# Reading a minibinder's interface with a HIT domain protein

The surface this binder covered was mostly loops, flanked by short stretches of helix and a few strand positions rich in histidine and isoleucine. Hydrophobic side chains made up much of it, with charged and polar groups scattered among them. It belonged to a HIT domain-containing protein from the TACK group of archaea.

Target sequence: MSDNCIFCKIVQKKAPASIVYEDKQTMAFMSIQPITLGHTLVIPKNHYENIYEICEEEIGYLYKIVKKITHSIKESFGTDGIRIIQNNGRIAGQVIFHMHVHIIPMKTENQWRHPKNRDAKMLDQDAERIKHLIS

The binder was a helical miniprotein of 92 residues.

Starting sequence: SKNLSAEQRAEILEQAQALAQKRINEDPDYQEIIKEVGPYMTEEQKELFAGAHEMFTMWLMDNGFQEQGDRLIDIINKLNYAKAYEELLAAQ

Predicted structure:
């Protein structure tokens, strides 16, 4: 399970990520396939596949972090709105079976325009902008 | 991690991202999916989804292409970025 989970590898520092936030329970990092500028993922460090596996205390904590990061993203990129998505199961579009929350900044004039494959240097810069504004 | 500078990590990440995305987009089964669903997509969607595969899976499931969505999930997990990163490290 964990050997095949890219998010577990990121948590264990066995795969690279542009880290936005990290504590004992939670990690957040830039999506490497962003659909908009600032597209961020927030995950529990423990491997839970979906909302059904995570306990109430941990999901509550996870969403406290989601809220903090969402505020920072809004300030960092000046969004018109933010979409938050958490998919549970293949039919709902889940592709990585480690629970993750997408925070997707949206702008009225370029809703589907996304940065061309932002390189790792740019993603690191995006992560630093968000990190510095987390209260 | 212990032996890599920030610049080295950024370079390896960039190469891993590019490699994984290329492998997925060039996978024969992925190309077959594009042939099947392409007539229902705008050019903007084709460009977006080539760089945002989880979002493409969501679109497939939302638009009645569940079989294609299932196939895409399997391709993504076969050719993920962590595997590309490990390969690039091993080539050092």
């Amino acid at each position: 399970m964990s050997d095949n989970c890219i998010f577990c590898k990121i948590v264990q520092k066995k795969a690279p990520a542009s880290i936005v936030y990290e504590d004992k329970q939670t990690m957040a990092f830039m999506s490497i396939q962003p659909i908009t500028l600032g597209h961020t993922l927030v995950i529990p460090k423990n491997h839970y596949e979906n909302i059904y596996e995570i306990c109430e205390e941990e999901i509550g904590y996870l969403y406290k972090i989601v809220k903090k990061i969402t505020h920072s993203i809004k300030e960092s990129f000046g969004t018109d709105g933010i979409r938050i998505i958490q998919n549970n199961g293949r039919i709902a579009g889940q592709v990585i079976f480690h629970m993750h929350v997408h925070i997707i900044p949206m702008k009225t004039e370029n809703q589907w325009r996304h940065p061309k494959n932002r390189d790792a240097k740019m993603l690191d810069q995006d992560a630093e902008r968000i990190k510095h504004l987390i209260s | 991690s212990k032996n890599l500078s920030a610049e080295q990590r950024a370079e390896i990440l960039e190469q891993a991202q590019a490699l994984a995305q290329k492998r997925i987009n060039e996978d024969p089964d992925y190309q077959e999916i594009i042939k099947e669903v392409g007539p229902y997509m705008t050019e903007e969607q084709k460009e977006l989804f080539a760089g945002a595969h989880e979002m493409f899976t969501m679109w497939l499931m939302d638009n009645g292409f569940q079989e294609q969505g299932d196939r895409l999930i399997d391709i993504i997990n076969k050719l993920n970025y962590a595997k590309a990163y490990e390969e690039l490290l091993a080539a050092q």

All structures and effects described here were computed predictions, not measurements. Each mutant was compared with the parent sequence, meaning the best design up to that point, and every change was made in the binder.

## 1. Ala10 to Tyr

Changing Ala10 to Tyr gave a predicted result equivalent to the parent sequence. In the binder's first helix, alanine only grazed the target's Ala120 and Asp124, whereas tyrosine rested against target residues Pro16 and Ala120. The added contact brought no evident benefit, and Ala10 stayed.

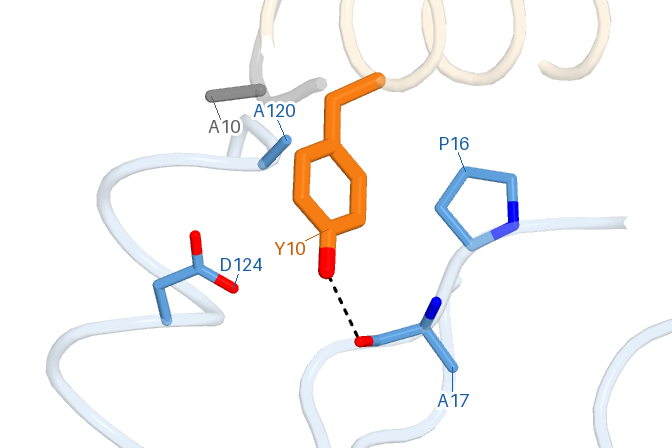
Ala10 to Tyr, with the old side chain in gray, the new one in orange, and target residues Pro16, Ala17, Ala120 and Asp124 in blue. The close-ups each come from a single predicted structure, whose polar contacts are dashed; the text follows the consensus of the predictions, so the two can differ.

## 2. Met58 to Leu and Glu86 to Asp

A mutant combining Met58 to Leu with Glu86 to Asp was expected to come out level with the parent sequence. In helix 4, leucine kept methionine's contact with the target's Ile85 but not with its Gly93. In helix 6, aspartate preserved the salt bridge to the target's Lys9. Both changes conserved the side chain's character, which may explain the tie. Neither was kept.

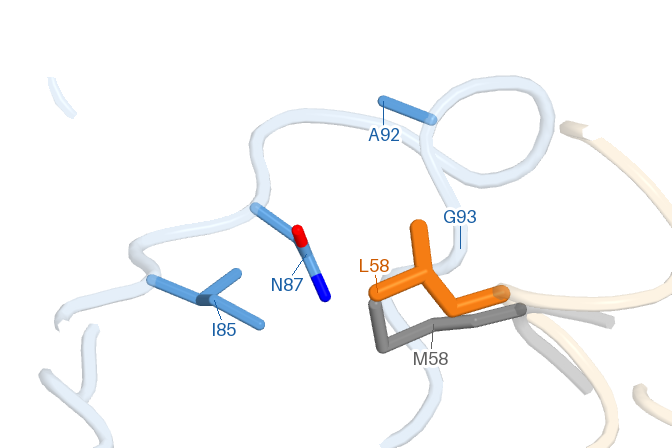
Met58 to Leu beside target residues Ile85, Asn87, Ala92 and Gly93.

## 3. Gln21 to His

Once Gln21 was changed to His, the predicted interaction remained much as in the parent sequence. This helix 1 glutamine only brushed the target's Gln33, and histidine found no consistent partner. There was apparently little to lose, and Gln21 stayed.

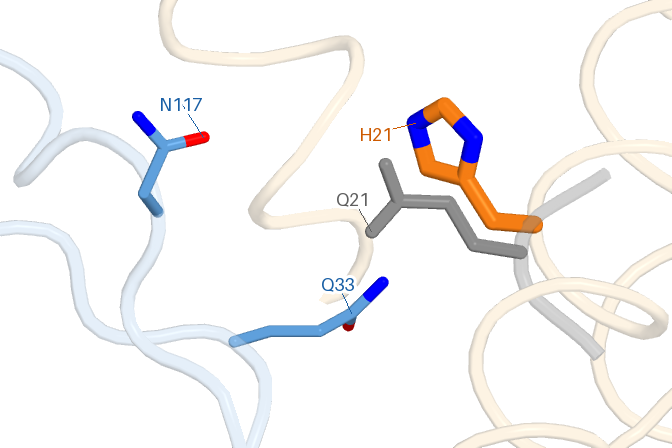
Gln21 to His with the target's Gln33 and Asn117.

## 4. Met61 to Asp

Against the parent sequence, Met61 to Asp was predicted to be far worse. Methionine in helix 4 had lain against the target's Ile91. The mutant could not be placed reliably on the target, so its contacts were unknown. A plausible cause was the cost of putting a short, charged group against a hydrophobic side chain. Met61 was retained.

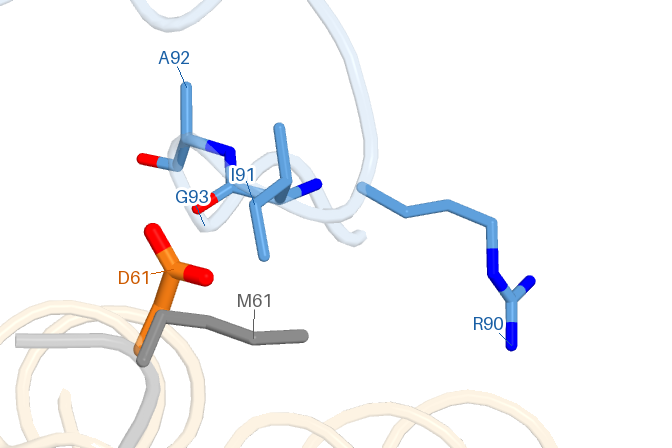
Met61 to Asp, overlaid on the parent sequence's pose, with target residues Arg90, Ile91, Ala92 and Gly93.

## 5. Ala52 to Leu and Met55 to Phe

Tested together, Ala52 to Leu and Met55 to Phe were predicted to finish even with the parent sequence. In a binder loop, leucine turned glancing contacts with the target's Gln33 and Ile35 into firm ones and also reached its His114. In helix 4, phenylalanine kept methionine's target partners Ile35, His102 and Ile104 and added His39.

Elsewhere, the binder's Leu48 lost the target's Ile35, and the binder's His53 lost its hydrogen bonds to the target's Gln33. Gains and losses may have cancelled, and the pair was dropped.

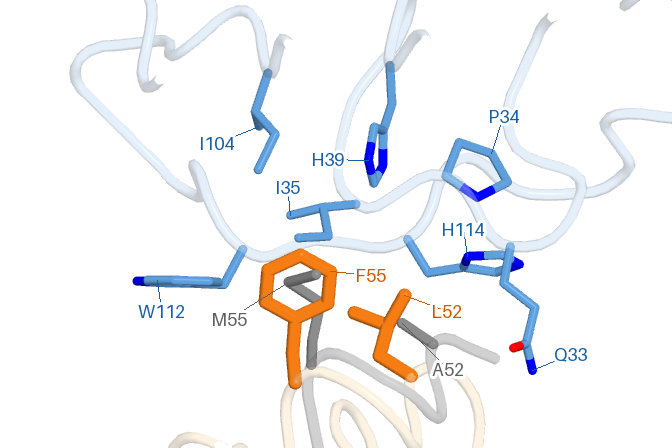
Met55 to Phe and Ala52 to Leu among target residues including Gln33, Ile35, His39, Ile104 and His114.

## 6. Glu54 to Asp and Gln66 to Glu

With Glu54 changed to Asp and Gln66 to Glu, the modelled interaction held at the level of the parent sequence. Glu54 in helix 4 had touched the target's Val95 and hydrogen-bonded to its His100 and His102, while the shorter aspartate scarcely reached the surface. Position 66 in helix 5 stayed against the target's Ile91. The contacts did not explain why losing those hydrogen bonds cost so little. Neither change was kept.

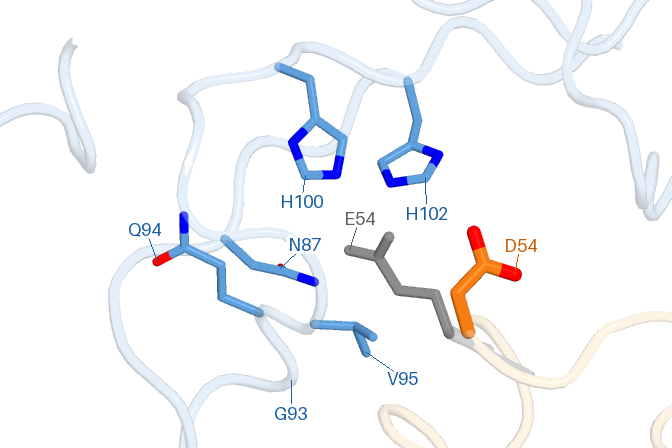
Glu54 to Asp near target residues including Val95, His100 and His102.

## 7. Glu86 to Gln

Glu86 to Gln ranked as equivalent to the parent sequence in the prediction. The neutral amide gave up the salt bridge to the target's Lys9 and formed nothing lasting in its place, suggesting that this charge pair contributed little. Glu86 stayed.

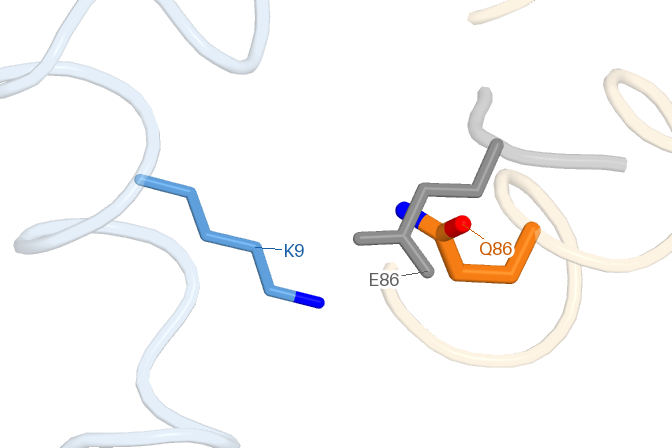
Glu86 to Gln and the target's Lys9.

## 8. Leu13 to Arg

The Leu13 to Arg mutant was expected to come out ahead of the parent sequence. Leucine in helix 1 had rested on the target's Pro16 and Ala120. Arginine kept those contacts while adding a hydrogen bond to the target's Ser18 and a salt bridge to its Asp124. Its hydrocarbon stem probably did leucine's job while the charged tip reached polar partners. Arg13 joined the parent sequence.

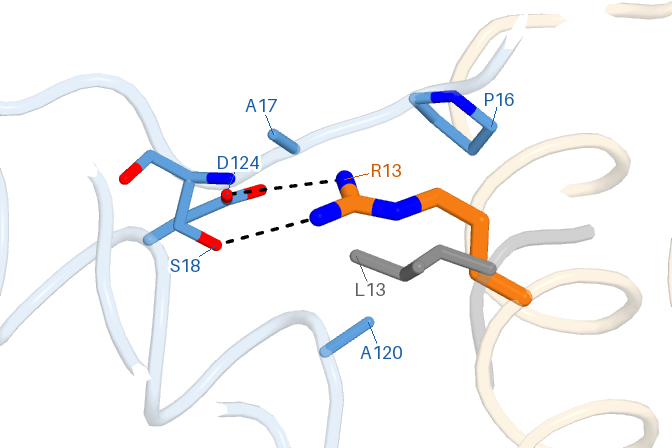
Leu13 to Arg with target residues Pro16, Ala17, Ser18, Ala120 and Asp124.

## 9. Met55 to Phe

Once Met55 alone was changed to Phe, the predicted interaction was stronger than in the parent sequence. Methionine had touched the target's Ile35 and His102 in this background. Phenylalanine kept both and added target residues His39, Ile85, Ile104 and Trp112, so the broad ring seemed to fill the site better.

Mutant 5 had included the same change without a gain, but it also carried Leu52 and lacked Arg13, and either difference could have mattered. Phe55 was carried forward.

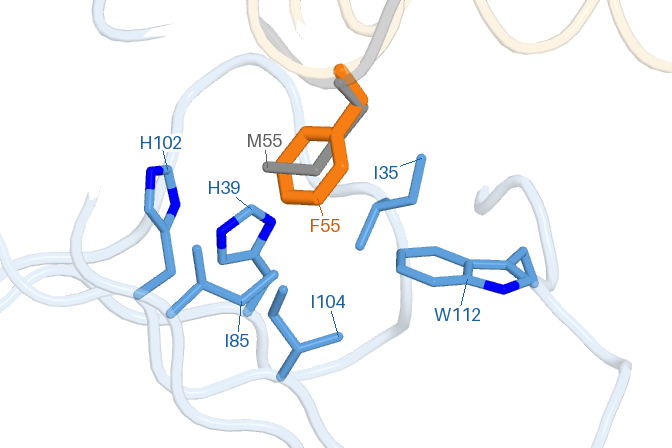
Met55 to Phe among the target's Ile35, His39, Ile85, His102, Ile104 and Trp112.

## 10. Gln17 to Met and Thr57 to Val

Compared with the parent sequence, Gln17 to Met plus Thr57 to Val was predicted to be better. In helix 1, methionine stayed on the target's Ile32 and traded a hydrogen bond to the backbone of its Arg118 for contact with its Ala120. In helix 4, valine met the target's Gly93 and Val95 as threonine had, with a methyl replacing the hydroxyl. The binder's Phe55 lost contact with the target's His102.

Both changes matched nonpolar side chains to nonpolar neighbours, a likely source of the gain, though neither could be credited alone. Both entered the parent sequence.

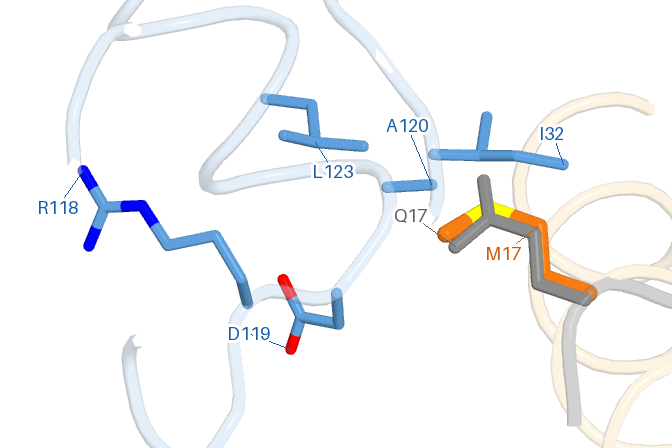
Gln17 to Met with target residues Ile32, Arg118, Asp119, Ala120 and Leu123.

## 11. Glu14 to Ala and Asp70 to Gln

A mutant carrying Glu14 to Ala and Asp70 to Gln was expected to fall behind the parent sequence. Alanine in helix 1 removed a negative charge close to the target's Asp119, but also lost that contact and only skimmed its Ala120. In helix 5, glutamine kept the backbone hydrogen bond with the target's Arg90 but replaced the salt bridge with a hydrogen bond and packing. Losing the charge pair may have been the cost, although the changes were not separated. Both were discarded.

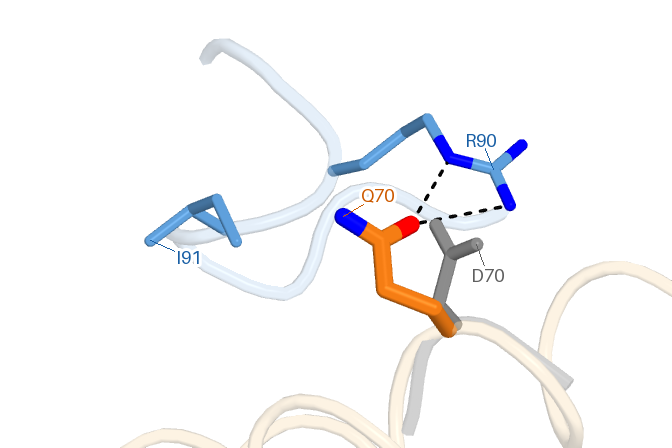
Asp70 to Gln beside the target's Arg90 and Ile91.

## 12. His53 to Pro

Changing His53 to Pro undermined the modelled interaction relative to the parent sequence. Histidine, at the start of helix 4, had held the target's Gln33 through packing and both backbone and side-chain hydrogen bonds. Proline kept only the packing. It has neither a backbone NH nor a polar side chain, which probably accounted for the decline. His53 stayed.

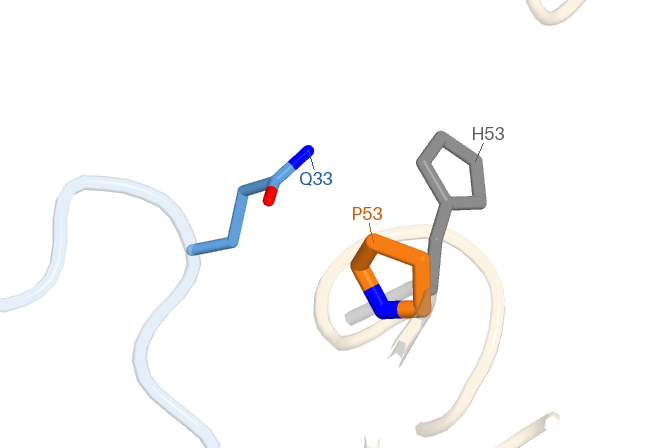
His53 to Pro and the target's Gln33.

## 13. Arg13 to Lys

Arg13 to Lys was computed to be equivalent to the parent sequence. Lysine reproduced arginine's contacts with target residues Pro16, Ala17 and Ala120, along with the hydrogen bond to Ser18 and the salt bridge to Asp124. A long stem with a positive tip seemed to be what counted. Arg13 remained.

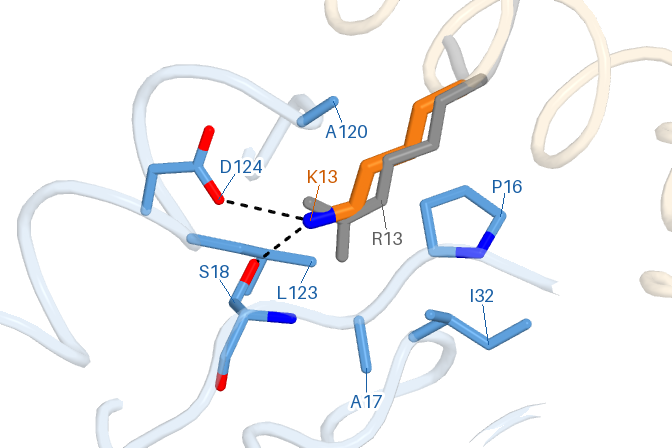
Arg13 to Lys with target residues including Pro16, Ser18, Ala120 and Asp124.

## 14. Glu44 to Arg

The Glu44 to Arg mutant was predicted to come out level with the parent sequence. Glutamate in helix 3 had no regular partner on the target, while arginine brought a positive charge near the target's Arg113. Water may have screened the repulsion. The change was not kept.

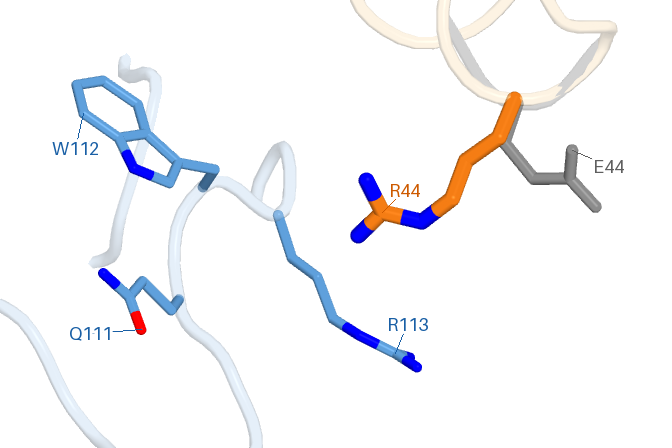
Glu44 to Arg near the target's Gln111, Trp112 and Arg113.

## 15. Met61 to Ile and Ile76 to Leu

Once Met61 was changed to Ile and Ile76 to Leu, the predicted interaction was weaker than in the parent sequence. Position 61 still met the target's Ile91, and position 76 in helix 5 still met its Val95, so the contacts offered no explanation. Altered branching might have spoiled the fit at either site. Both changes were dropped.

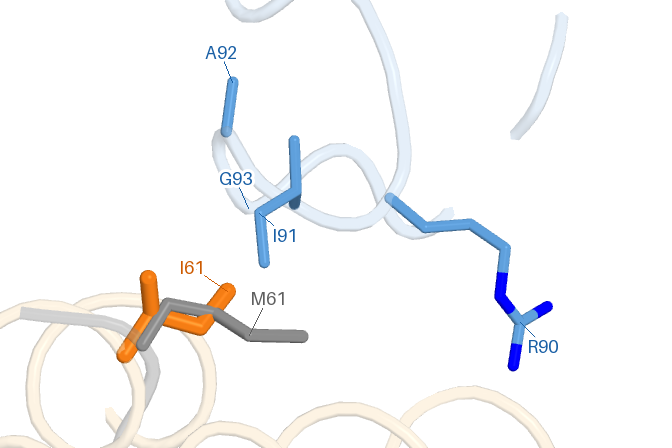
Met61 to Ile with target residues Arg90, Ile91, Ala92 and Gly93.

## 16. Glu14 to Thr and Ala52 to Leu

Set against the parent sequence, Glu14 to Thr with Ala52 to Leu gave an equivalent prediction. Threonine touched the target's Asp119 without the like-charge pairing and hydrogen-bonded to the backbone of its Ala120. Leucine settled onto the target's Gln33 and Ile35, which alanine had only grazed.

Meanwhile, the binder's Arg13 lost the target's Ala17, its Met17 lost the target's Ala120, and its Gln21 lost a hydrogen bond it had by then formed with the target's Gln33. As in mutant 5, local gains seemed to be offset elsewhere, and neither change was kept.

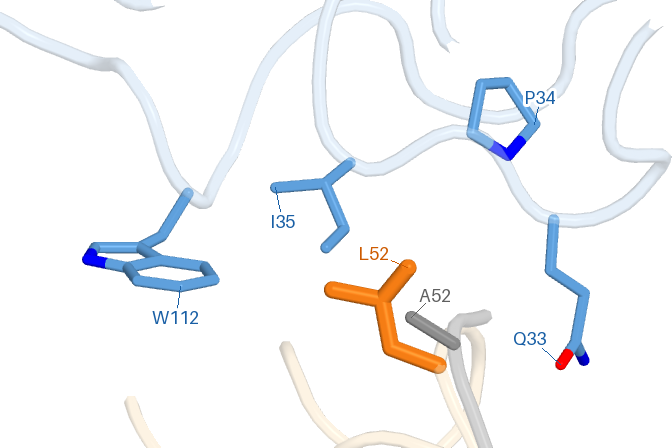
Ala52 to Leu beside the target's Gln33, Pro34, Ile35 and Trp112.

## 17. Met58 to Ser and Asp74 to Glu

Together, Met58 to Ser and Asp74 to Glu were expected to land far behind the parent sequence. Serine gave up methionine's contact with the target's Ile85 and hardly reached its Asn87 and Gly93. In helix 5, glutamate lost aspartate's salt bridge to the target's Arg90 despite having the same charge.

The disruption spread: the binder's Asp70 lost its backbone hydrogen bond with that arginine, and the binder's Ile73 came away from the target's Val95 and Phe97. Lost hydrophobic bulk, a misplaced charge or both could have been responsible. The pair was discarded.

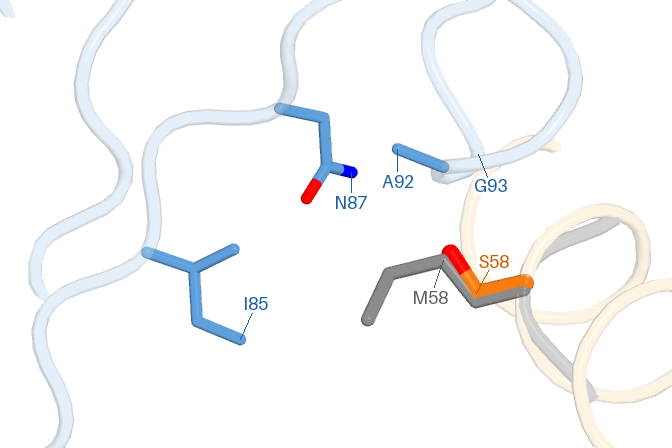
Met58 to Ser with target residues Ile85, Asn87, Ala92 and Gly93.

## What the target asked of a binder

The best design overall was mutant 10, predicted to be far better than the start. It carried Leu13 to Arg, Gln17 to Met, Met55 to Phe and Thr57 to Val, and its interface was modelled with confidence.

Final sequence: SKNLSAEQRAEIREQAMALAQKRINEDPDYQEIIKEVGPYMTEEQKELFAGAHEFFVMWLMDNGFQEQGDRLIDIINKLNYAKAYEELLAAQ

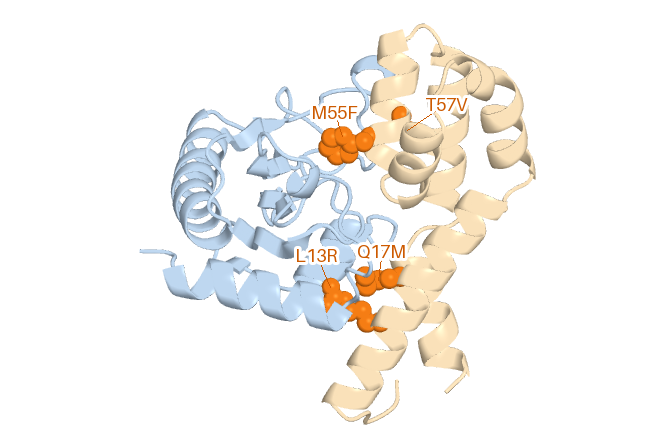
The final complex, with the target in pale blue, the binder in pale orange and side chains that differ from the start as orange spheres.

The predictions favored a hydrophobic face on binder helix 4: an aromatic ring at 55 against the target's Ile35, His39, Ile85 and Ile104, methionine or leucine at 58 against its Ile85, and methionine at 61 against its Ile91. Nonpolar side chains at binder positions 17 and 57 were favored as a pair.

Among polar contacts, they favored arginine or lysine at binder position 13, reaching the target's Ser18 and Asp124, and a hydrogen-bonding histidine at 53 beside its Gln33. Aspartates at 70 and 74, facing the target's Arg90, also looked worth keeping, though each was changed only alongside another residue. Binder positions 10, 21, 44 and 86 were indifferent to the changes tried.

The predictions argued most strongly against aspartate at 61 and against serine at 58 combined with glutamate at 74. They also disfavored proline at 53, alanine at 14 with glutamine at 70, and even the conservative pairing of isoleucine at 61 with leucine at 76.